Substitutions in an antibody Fv against a Thiomonas anti-sigma factor antagonist

The target is an anti-sigma factor antagonist from Thiomonas: MDFIEQQAGPVCSVALQGALDIYAAAQVRERLADLIAQHPLIELQLAEVDEIDASGVQILLAAKQQASNLEHSLRLTAHSPAVIDALELCGLLAYFGDPVVEFGRSSQAKEHA

The starting antibody Fv is: VH: QVQLVQSGAEVKKPGSSVKVSCKASGGSKITLVISWVRQAPGQGLEWMGWIYFYNGDTNYAQKFQGRVIITADESSNTAYMELNSLKSEDTAVYYCAKIFLEPGPNRDTIVFTALRIWGQGTMVTVSS VL: DIVLTQTPLSLPVSLGDQASISCRSSQSVVNSNGDTLLHWYLQKPGQSPKLLIYKVSNRFSGVPDRFSGSGSGTDFTLKISRVEAEDLGVYFCSQLDNNNIITFGAGTKLELK

Computed backbone of the complex, before any changes:
């Protein structure tokens, strides 16, 4: 599981690549916890998450909860088919409040401030 | 938790100005957007404007354009609202409130959402 | 600017009643990012307003589950399933437009019969 971090303004954008599963769980959980503590606004891009299991879903839930507890904000974007299927299976697609279906990465950088 | 503490009540004469302060007990300038909302006695809520501490951007309600100046002192985490040319109808409680920010759906964009945290309010009375 | 029309302006209830408050916008409140930035606040007597519901239907932290928000397009509703004494006060809907201009409804006073 690889993390690609970019910051071109107040938002920290992080792309995850690879499998978000039990084998990556400890590394991903620790790295996300650090990023969320350090950055008030995080966009987590999931287009290149090719596999996800129940551990991966729990990591995303915990990340959202940590951000909320810190009064930080975490947005999940560009869900891969694997992520969409896992979130739908768990009944969590609406809970995250993010874009519903994307068949690939879409990027247009816009700066509001 | 971030808290907003406002300056004390003021009594002003018509034609003068008032400057109300709002100090945030924490938060990053990246997330600190302070909005000003007033409420005349027995009336509803009226948005005046906001300031984003990160870049100094402001926006104002059309009704107050030219009469209100919203500023921020980043070093003290304090926003100020100055209302000029006061009239009796400006008698109101003035609130500051923090707007919650989210990353937008496009890369490097921001969404302003709700007024999540409110100050205690500052009563401004304008009378001759 | 987007005008929000709340009905009713006064809502007398008995404790335990269900209450419903409508907010109608002069135009769609779905912004260019696809977000519906419609929110509900409660102002109890002598207090500052407090956030109840954000983005149509999301309960803010600590808000009891007897509060629910719904709606789409231009028509939005706040419901209270069983009114308690602590729910009395004035309810305001609010929105942010594409330019982050904020407007409020006139308020609905929830009061005992």
């Amino acid at each position: 599981m690889d993390f690609i971090e970019q910051q071109a303004g107040p938002v920290c954008s992080v792309a995850l690549q690879g499998a978000l599963d039990i084998y990556a769980a400890a590394q991903v959980r620790e790295r996300l916890a650090d990023l969320i503590a350090q950055h008030p606004l995080i966009e987590l891009q999931l287009a290149e998450v090719d596999e996800i299991d129940a551990s991966g879903v729990q990591i995303l839930l915990a990340a959202k909860q940590q951000a909320s507890n810190l009064e930080h904000s975490l947005r999940l974007t560009a869900h891969s088919p694997a992520v969409i299927d896992a979130l739908e299976l768990c009944g969590l697609l609406a809970y995250f409040g993010d874009p519903v279906v994307e068949f690939g990465r879409s990027s247009q950088a816009k700066e509001h401030a | 938790q971030v808290q907003l503490v406002q300056s004390g009540a003021e009594v002003k004469k018509p034609g003068s100005s008032v400057k109300v302060s709002c100090k945030a007990s924490g938060g990053s300038k990246i997330t600190l957007v302070i909005s000003w909302v007033r409420q005349a006695p027995g009336q509803g809520l009226e948005w005046m404007g906001w300031i984003y501490f990160y870049n100094g951007d402001t926006n104002y309600a059309q009704k107050f354009q030219g009469r209100v100046i919203i500023t921020a002192d980043e070093s003290s985490n304090t926003a100020y609202m100055e209302l000029n040319s006061l009239k009796s109808e400006d008698t109101a409680v003035y609130y500051c409130a923090k707007i919650f920010l989210e990353p937008g759906p496009n890369r490097d964009t921001i969404v302003f959402t709700a007024l999540r945290i409110w100050g205690q309010g500052t009563m401004v009375t304008v009378s001759s | 600017d987007i005008v929000l029309t709340q009905t009713p302006l006064s809502l007398p209830v008995s404790l335990g009643d269900q209450a419903s408050i409508s907010c109608r916008s002069s135009q769609s409140v779905v912004n260019s990012n696809g977000d519906t930035l419609l929110h509900w606040y409660l102002q109890k007597p002598g207090q500052s307003p407090k956030l109840l519901i954000y983005k149509v239907s999301n309960r803010f932290s600590g808000v009891p589950d007897r509060f629910s928000g719904s709606g789409s397009g231009t028509d939005f509703t706040l419901k209270i399933s069983r009114v308690e004494a602590e729910d009395l006060g004035v309810y305001f809907c609010s929105q942010l437009d594409n330019n982050n201009i904020i407007t409020f409804g006139a308020g609905t006073k929830l009061e005992l019969k």

Nothing here is measured at the bench; every structure and every effect on binding is a model's prediction.

Step 1 makes the substitution I30F in the heavy chain (each chain is numbered sequentially), and our model suggests that it leaves recognition of the target about the same. Heavy Ile30, in CDR-H1, rests against target Pro10 and Leu41, whereas phenylalanine keeps only the Pro10 contact. The larger ring appears to be tolerated without adding anything. The template, meaning the best design so far and the one each step builds on, remains the starting Fv.

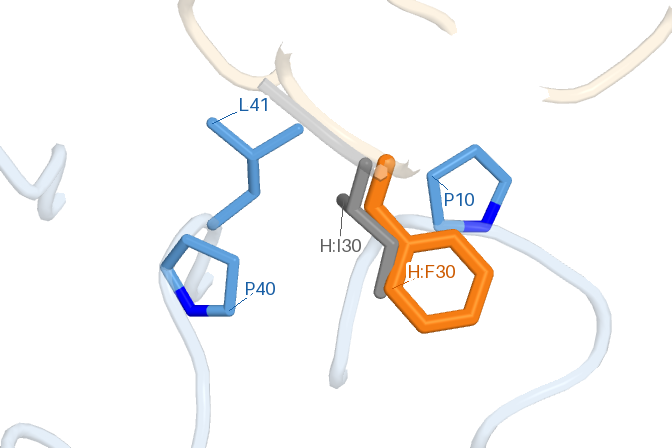
Heavy I30F, with the old side chain in gray, the new one in orange, and target Pro10, Pro40 and Leu41 in blue. In every panel, a dashed line is a polar contact in that particular model; some don't hold up in repeat predictions, and the text doesn't count them.

Step 2 combines heavy Y54R, heavy I110Q and light D35S, and this mutant is expected to bind far less avidly than the template. Beforehand, heavy Tyr54 in CDR-H2 lies on target Pro10, heavy Ile110 in CDR-H3 covers target Pro10 and Leu41, and light Asp35 grazes target Arg75. Afterward, the model cannot place the antibody with confidence. Bringing charged and polar groups to a nonpolar patch is a plausible cause, but the three effects cannot be separated. None of the substitutions is kept.

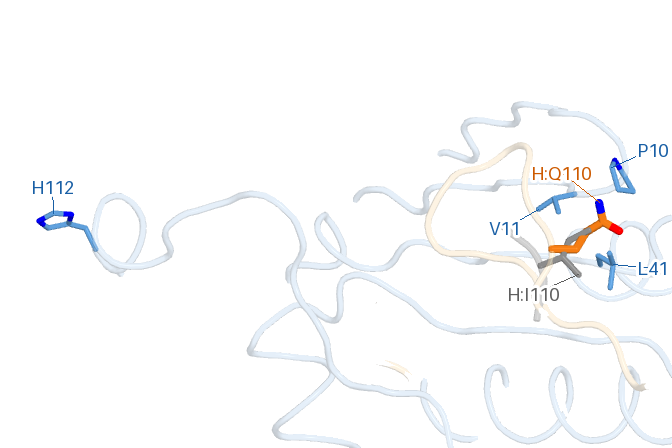
Heavy I110Q with target Pro10, Val11, Leu41 and His112.

Following heavy P105D in step 3, the complex shows essentially unchanged predicted binding. Heavy Pro105, in CDR-H3, leans on target Arg75. With aspartate the pose shifts, and the side chain only brushes target Glu43, Arg75 and Thr77. A carboxylate could pair with the arginine, but no such bridge appears, perhaps because the nearby glutamate repels it. The template stays.

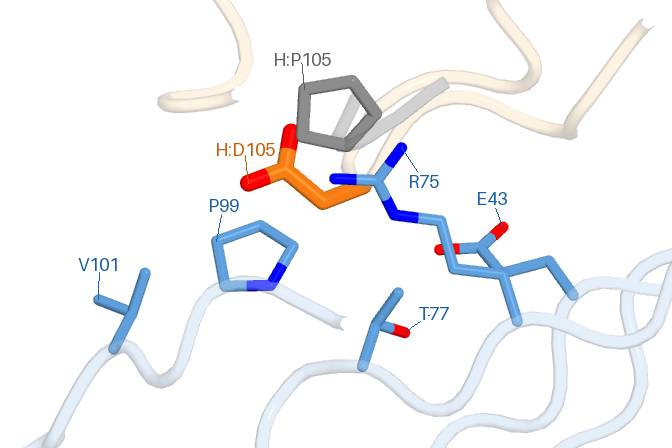
Heavy P105D with target Glu43, Arg75 and Thr77.

Step 4 is heavy G104S: computed binding holds steady versus the template. The glycine skims target Arg75, and the serine skims target Glu43 as well. Elsewhere, heavy Glu102 gains a salt bridge to target Arg75 and heavy Pro103 meets target Glu43, while heavy Ile110 comes off target Pro10. These gains and losses may cancel, and the serine is not adopted.

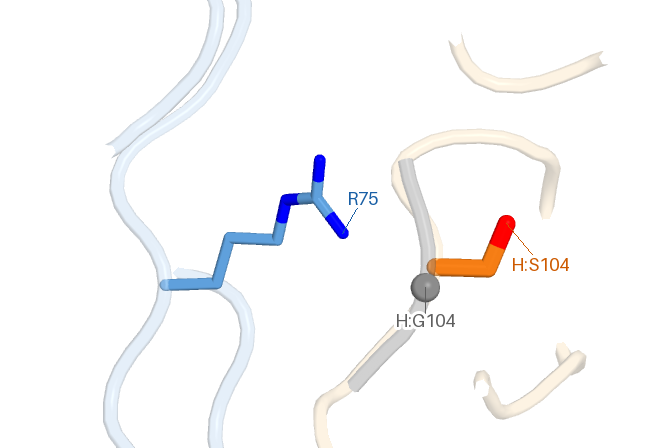
Heavy G104S with target Arg75.

Step 5 introduces heavy S28I, P103L and R107N, which our model suggests greatly hinder recognition. In the template, heavy Pro103 nestles among the target's strand residues Val11, Leu41, Ile42, Ser73 and Arg75, with a backbone hydrogen bond to that arginine. Heavy Arg107 hydrogen-bonds to target Gln6, and heavy Ser28 just reaches target Pro40. The mutant has no reliable pose. Losing a compact ring that both fits the surface and stiffens the loop is a likely cause, though P103L is not tested alone. All three are dropped.

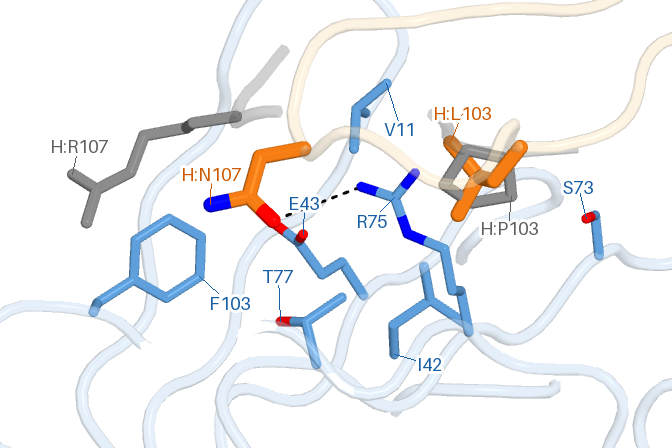
Heavy P103L and R107N with target Val11, Ile42, Glu43, Ser73 and Arg75.

The heavy F100D mutant of step 6 is predicted to bind much as the template does. Heavy Phe100, in CDR-H3, lies against target Glu71 and Ser73, while aspartate makes no lasting contact. Trading a packed ring for an acid near a glutamate looks costly, and the contacts do not explain why it is tolerated. Phenylalanine stays.

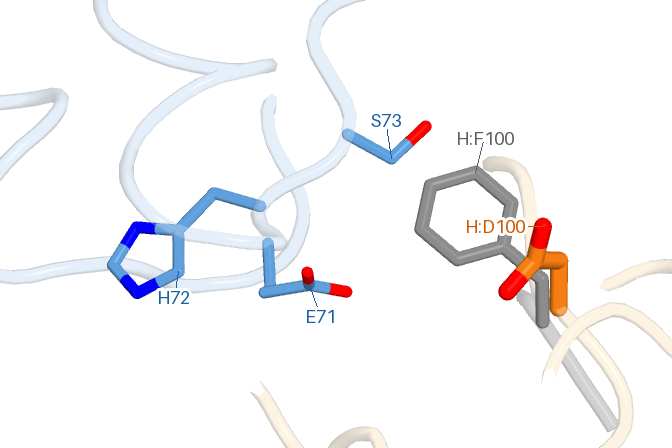
Heavy F100D with target Glu71, His72 and Ser73.

Following heavy L101V, R107S and I110V in step 7, the complex shows improved predicted binding. All three shorten CDR-H3 side chains. Heavy Val101 keeps the leucine's contact with target Leu41, while heavy Val110 retains target Pro10 but releases Leu41. Heavy Ser107 gives up the hydrogen bond to target Gln6 and lightly touches target Ala8, Val11, Ser13 and Glu43.

The pose also shifts, taking heavy Pro103 off target Ser73 and heavy Pro105 off target Arg75. Smaller side chains may let the loop settle more comfortably, but the contact changes are mostly losses, and no single substitution can take the credit. The triple mutant becomes the template.

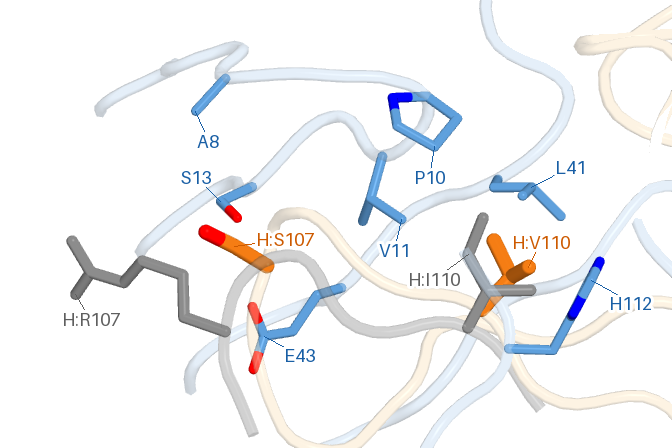
Heavy I110V and R107S with target Ala8, Pro10, Val11, Ser13, Leu41 and Glu43.

Step 8 is heavy F112N: modelled binding deteriorates versus the template. Neither side chain holds a steady contact with the target, yet heavy Ser28 loses its packing against target Pro40, and heavy Arg116 loses a salt bridge to target Glu71. The phenylalanine may therefore act indirectly, by supporting the shape of CDR-H3. It is retained.

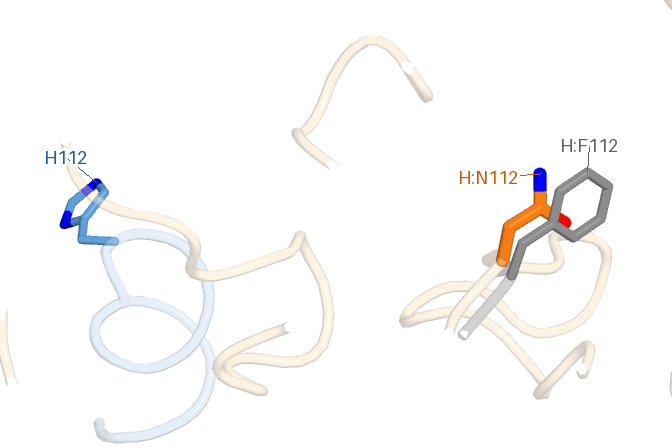
Heavy F112N with target His112.

In step 9, our model suggests that light N33W has little effect on recognition. Light Asn33, in CDR-L1, sits against target Arg75, whereas the bulkier tryptophan only grazes target Arg75 and Pro99 in a shifted pose. Heavy Glu102 gains a salt bridge to target Arg75, and heavy Pro103 gains packing with target Ile42 and a backbone hydrogen bond to Arg75. The bridge from heavy Arg116 to target Glu71 breaks, possibly offsetting these gains. The template is unchanged.

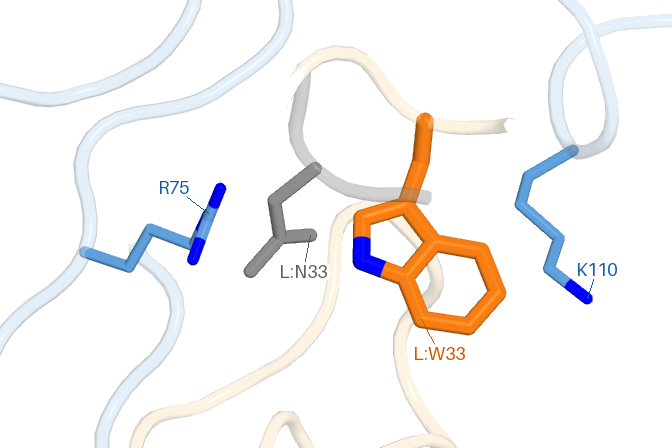
Light N33W with target Arg75 and Lys110, the old binder laid onto the new pose.

The heavy S107P mutant of step 10 is expected to bind about as well as the template. The serine's glancing contacts with target Ala8, Val11, Ser13 and Glu43 disappear, and proline forms no steady ones in their place, which suggests that they contribute little. Serine stays.

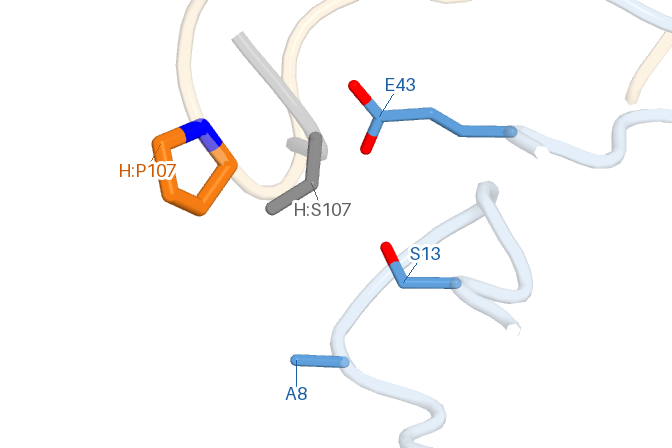
Heavy S107P with target Ala8, Ser13 and Glu43.

Following heavy Y54L in step 11, the complex shows improved binding in the model. Both tyrosine and leucine rest on target Pro10, but the pose shifts, with heavy Ser28 leaving target Pro40 and heavy Thr31 leaving target Leu41. A smaller aliphatic side chain may fit the nonpolar proline ring better, although the contacts alone do not establish this. Y54L joins the template.

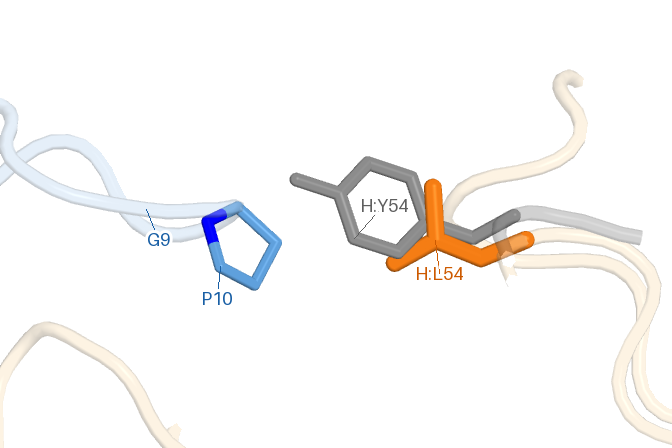
Heavy Y54L with target Gly9 and Pro10.

Step 12 is heavy A114Q: predicted binding improves over the template. Neither alanine nor glutamine at this CDR-H3 position touches the target consistently, so the contacts offer no explanation. An effect on loop conformation is one possibility. The glutamine is carried forward.

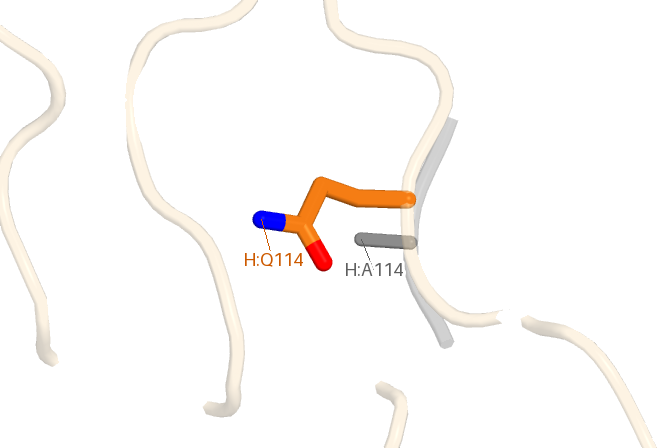
Heavy A114Q, with no target residue close enough to be drawn.

In step 13, our model suggests that light N58S leaves recognition much as it is. Light Asn58, in CDR-L2, only just reaches target Tyr95, on a helix, and the shorter serine has no persistent contact. That peripheral touch seems dispensable, and the template stands.

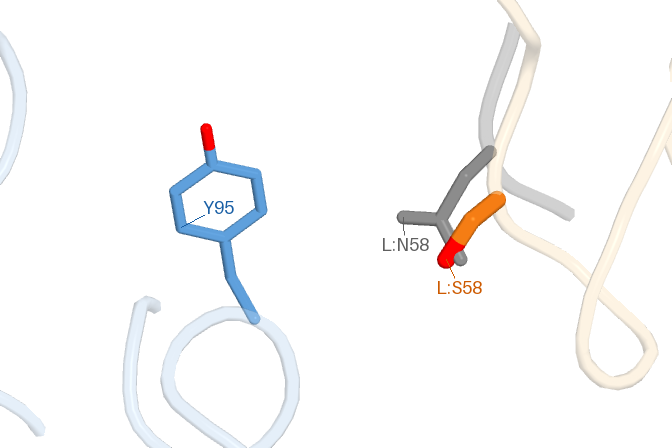
Light N58S with target Tyr95.

The heavy F100A mutant of step 14 is predicted to bind less avidly than the template. Heavy Phe100 now spans target Glu71, His72 and Ser73, and alanine holds none of them, although heavy Ser28 and Thr31 regain target Pro40 and Leu41, respectively. Lost packing is a tempting explanation, but aspartate also removes the ring in step 6 without a clear penalty. The ring's value may depend on the template and its pose, or on which residue replaces it. Phenylalanine is kept.

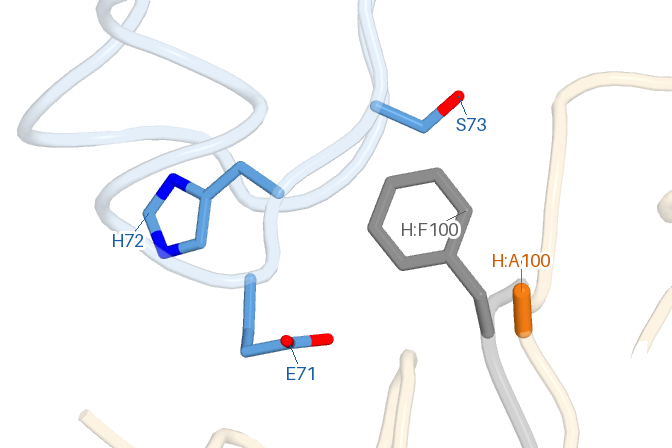
Heavy F100A with target Glu71, His72 and Ser73.

The best design overall is the template from step 12, carrying heavy Y54L, L101V, R107S, I110V and A114Q. It is predicted to bind far better than the starting Fv, with moderate confidence in the modelled interface.

Its sequence is: VH: QVQLVQSGAEVKKPGSSVKVSCKASGGSKITLVISWVRQAPGQGLEWMGWIYFLNGDTNYAQKFQGRVIITADESSNTAYMELNSLKSEDTAVYYCAKIFVEPGPNSDTVVFTQLRIWGQGTMVTVSS VL: DIVLTQTPLSLPVSLGDQASISCRSSQSVVNSNGDTLLHWYLQKPGQSPKLLIYKVSNRFSGVPDRFSGSGSGTDFTLKISRVEAEDLGVYFCSQLDNNNIITFGAGTKLELK

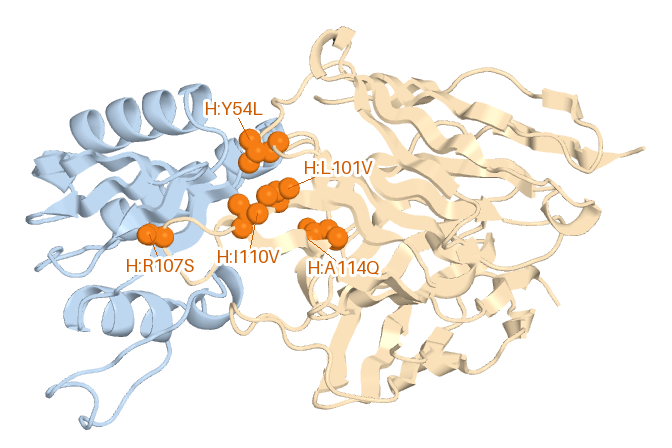
The whole final complex, with the target in pale blue, the binder in pale orange, and side chains that differ from the start as orange spheres.

Against this target, the predictions favor an interface carried mainly by the heavy chain. The nonpolar patch around target Pro10 and Leu41 suits the modest aliphatic side chains of heavy Ile30, Leu54, Val101 and Val110, with heavy Pro103 lying across target Val11, Leu41 and Arg75. Target Glu71 suits positive partners, forming salt bridges with heavy Lys98 and Arg116, while the ring of heavy Phe100 covers target Glu71 through Ser73. Light Asn33 supplies a small polar group that hydrogen-bonds to target Arg75. Away from direct contact, the predictions prefer heavy Phe112 to asparagine and heavy Gln114 to alanine.

They argue against trimming heavy Phe100 to alanine and, less certainly because the substitutions come in groups, against replacing heavy Pro103 or bringing charged or polar side chains onto target Pro10 and Leu41. Larger aromatic rings at heavy position 30 and light position 33 bring no predicted benefit.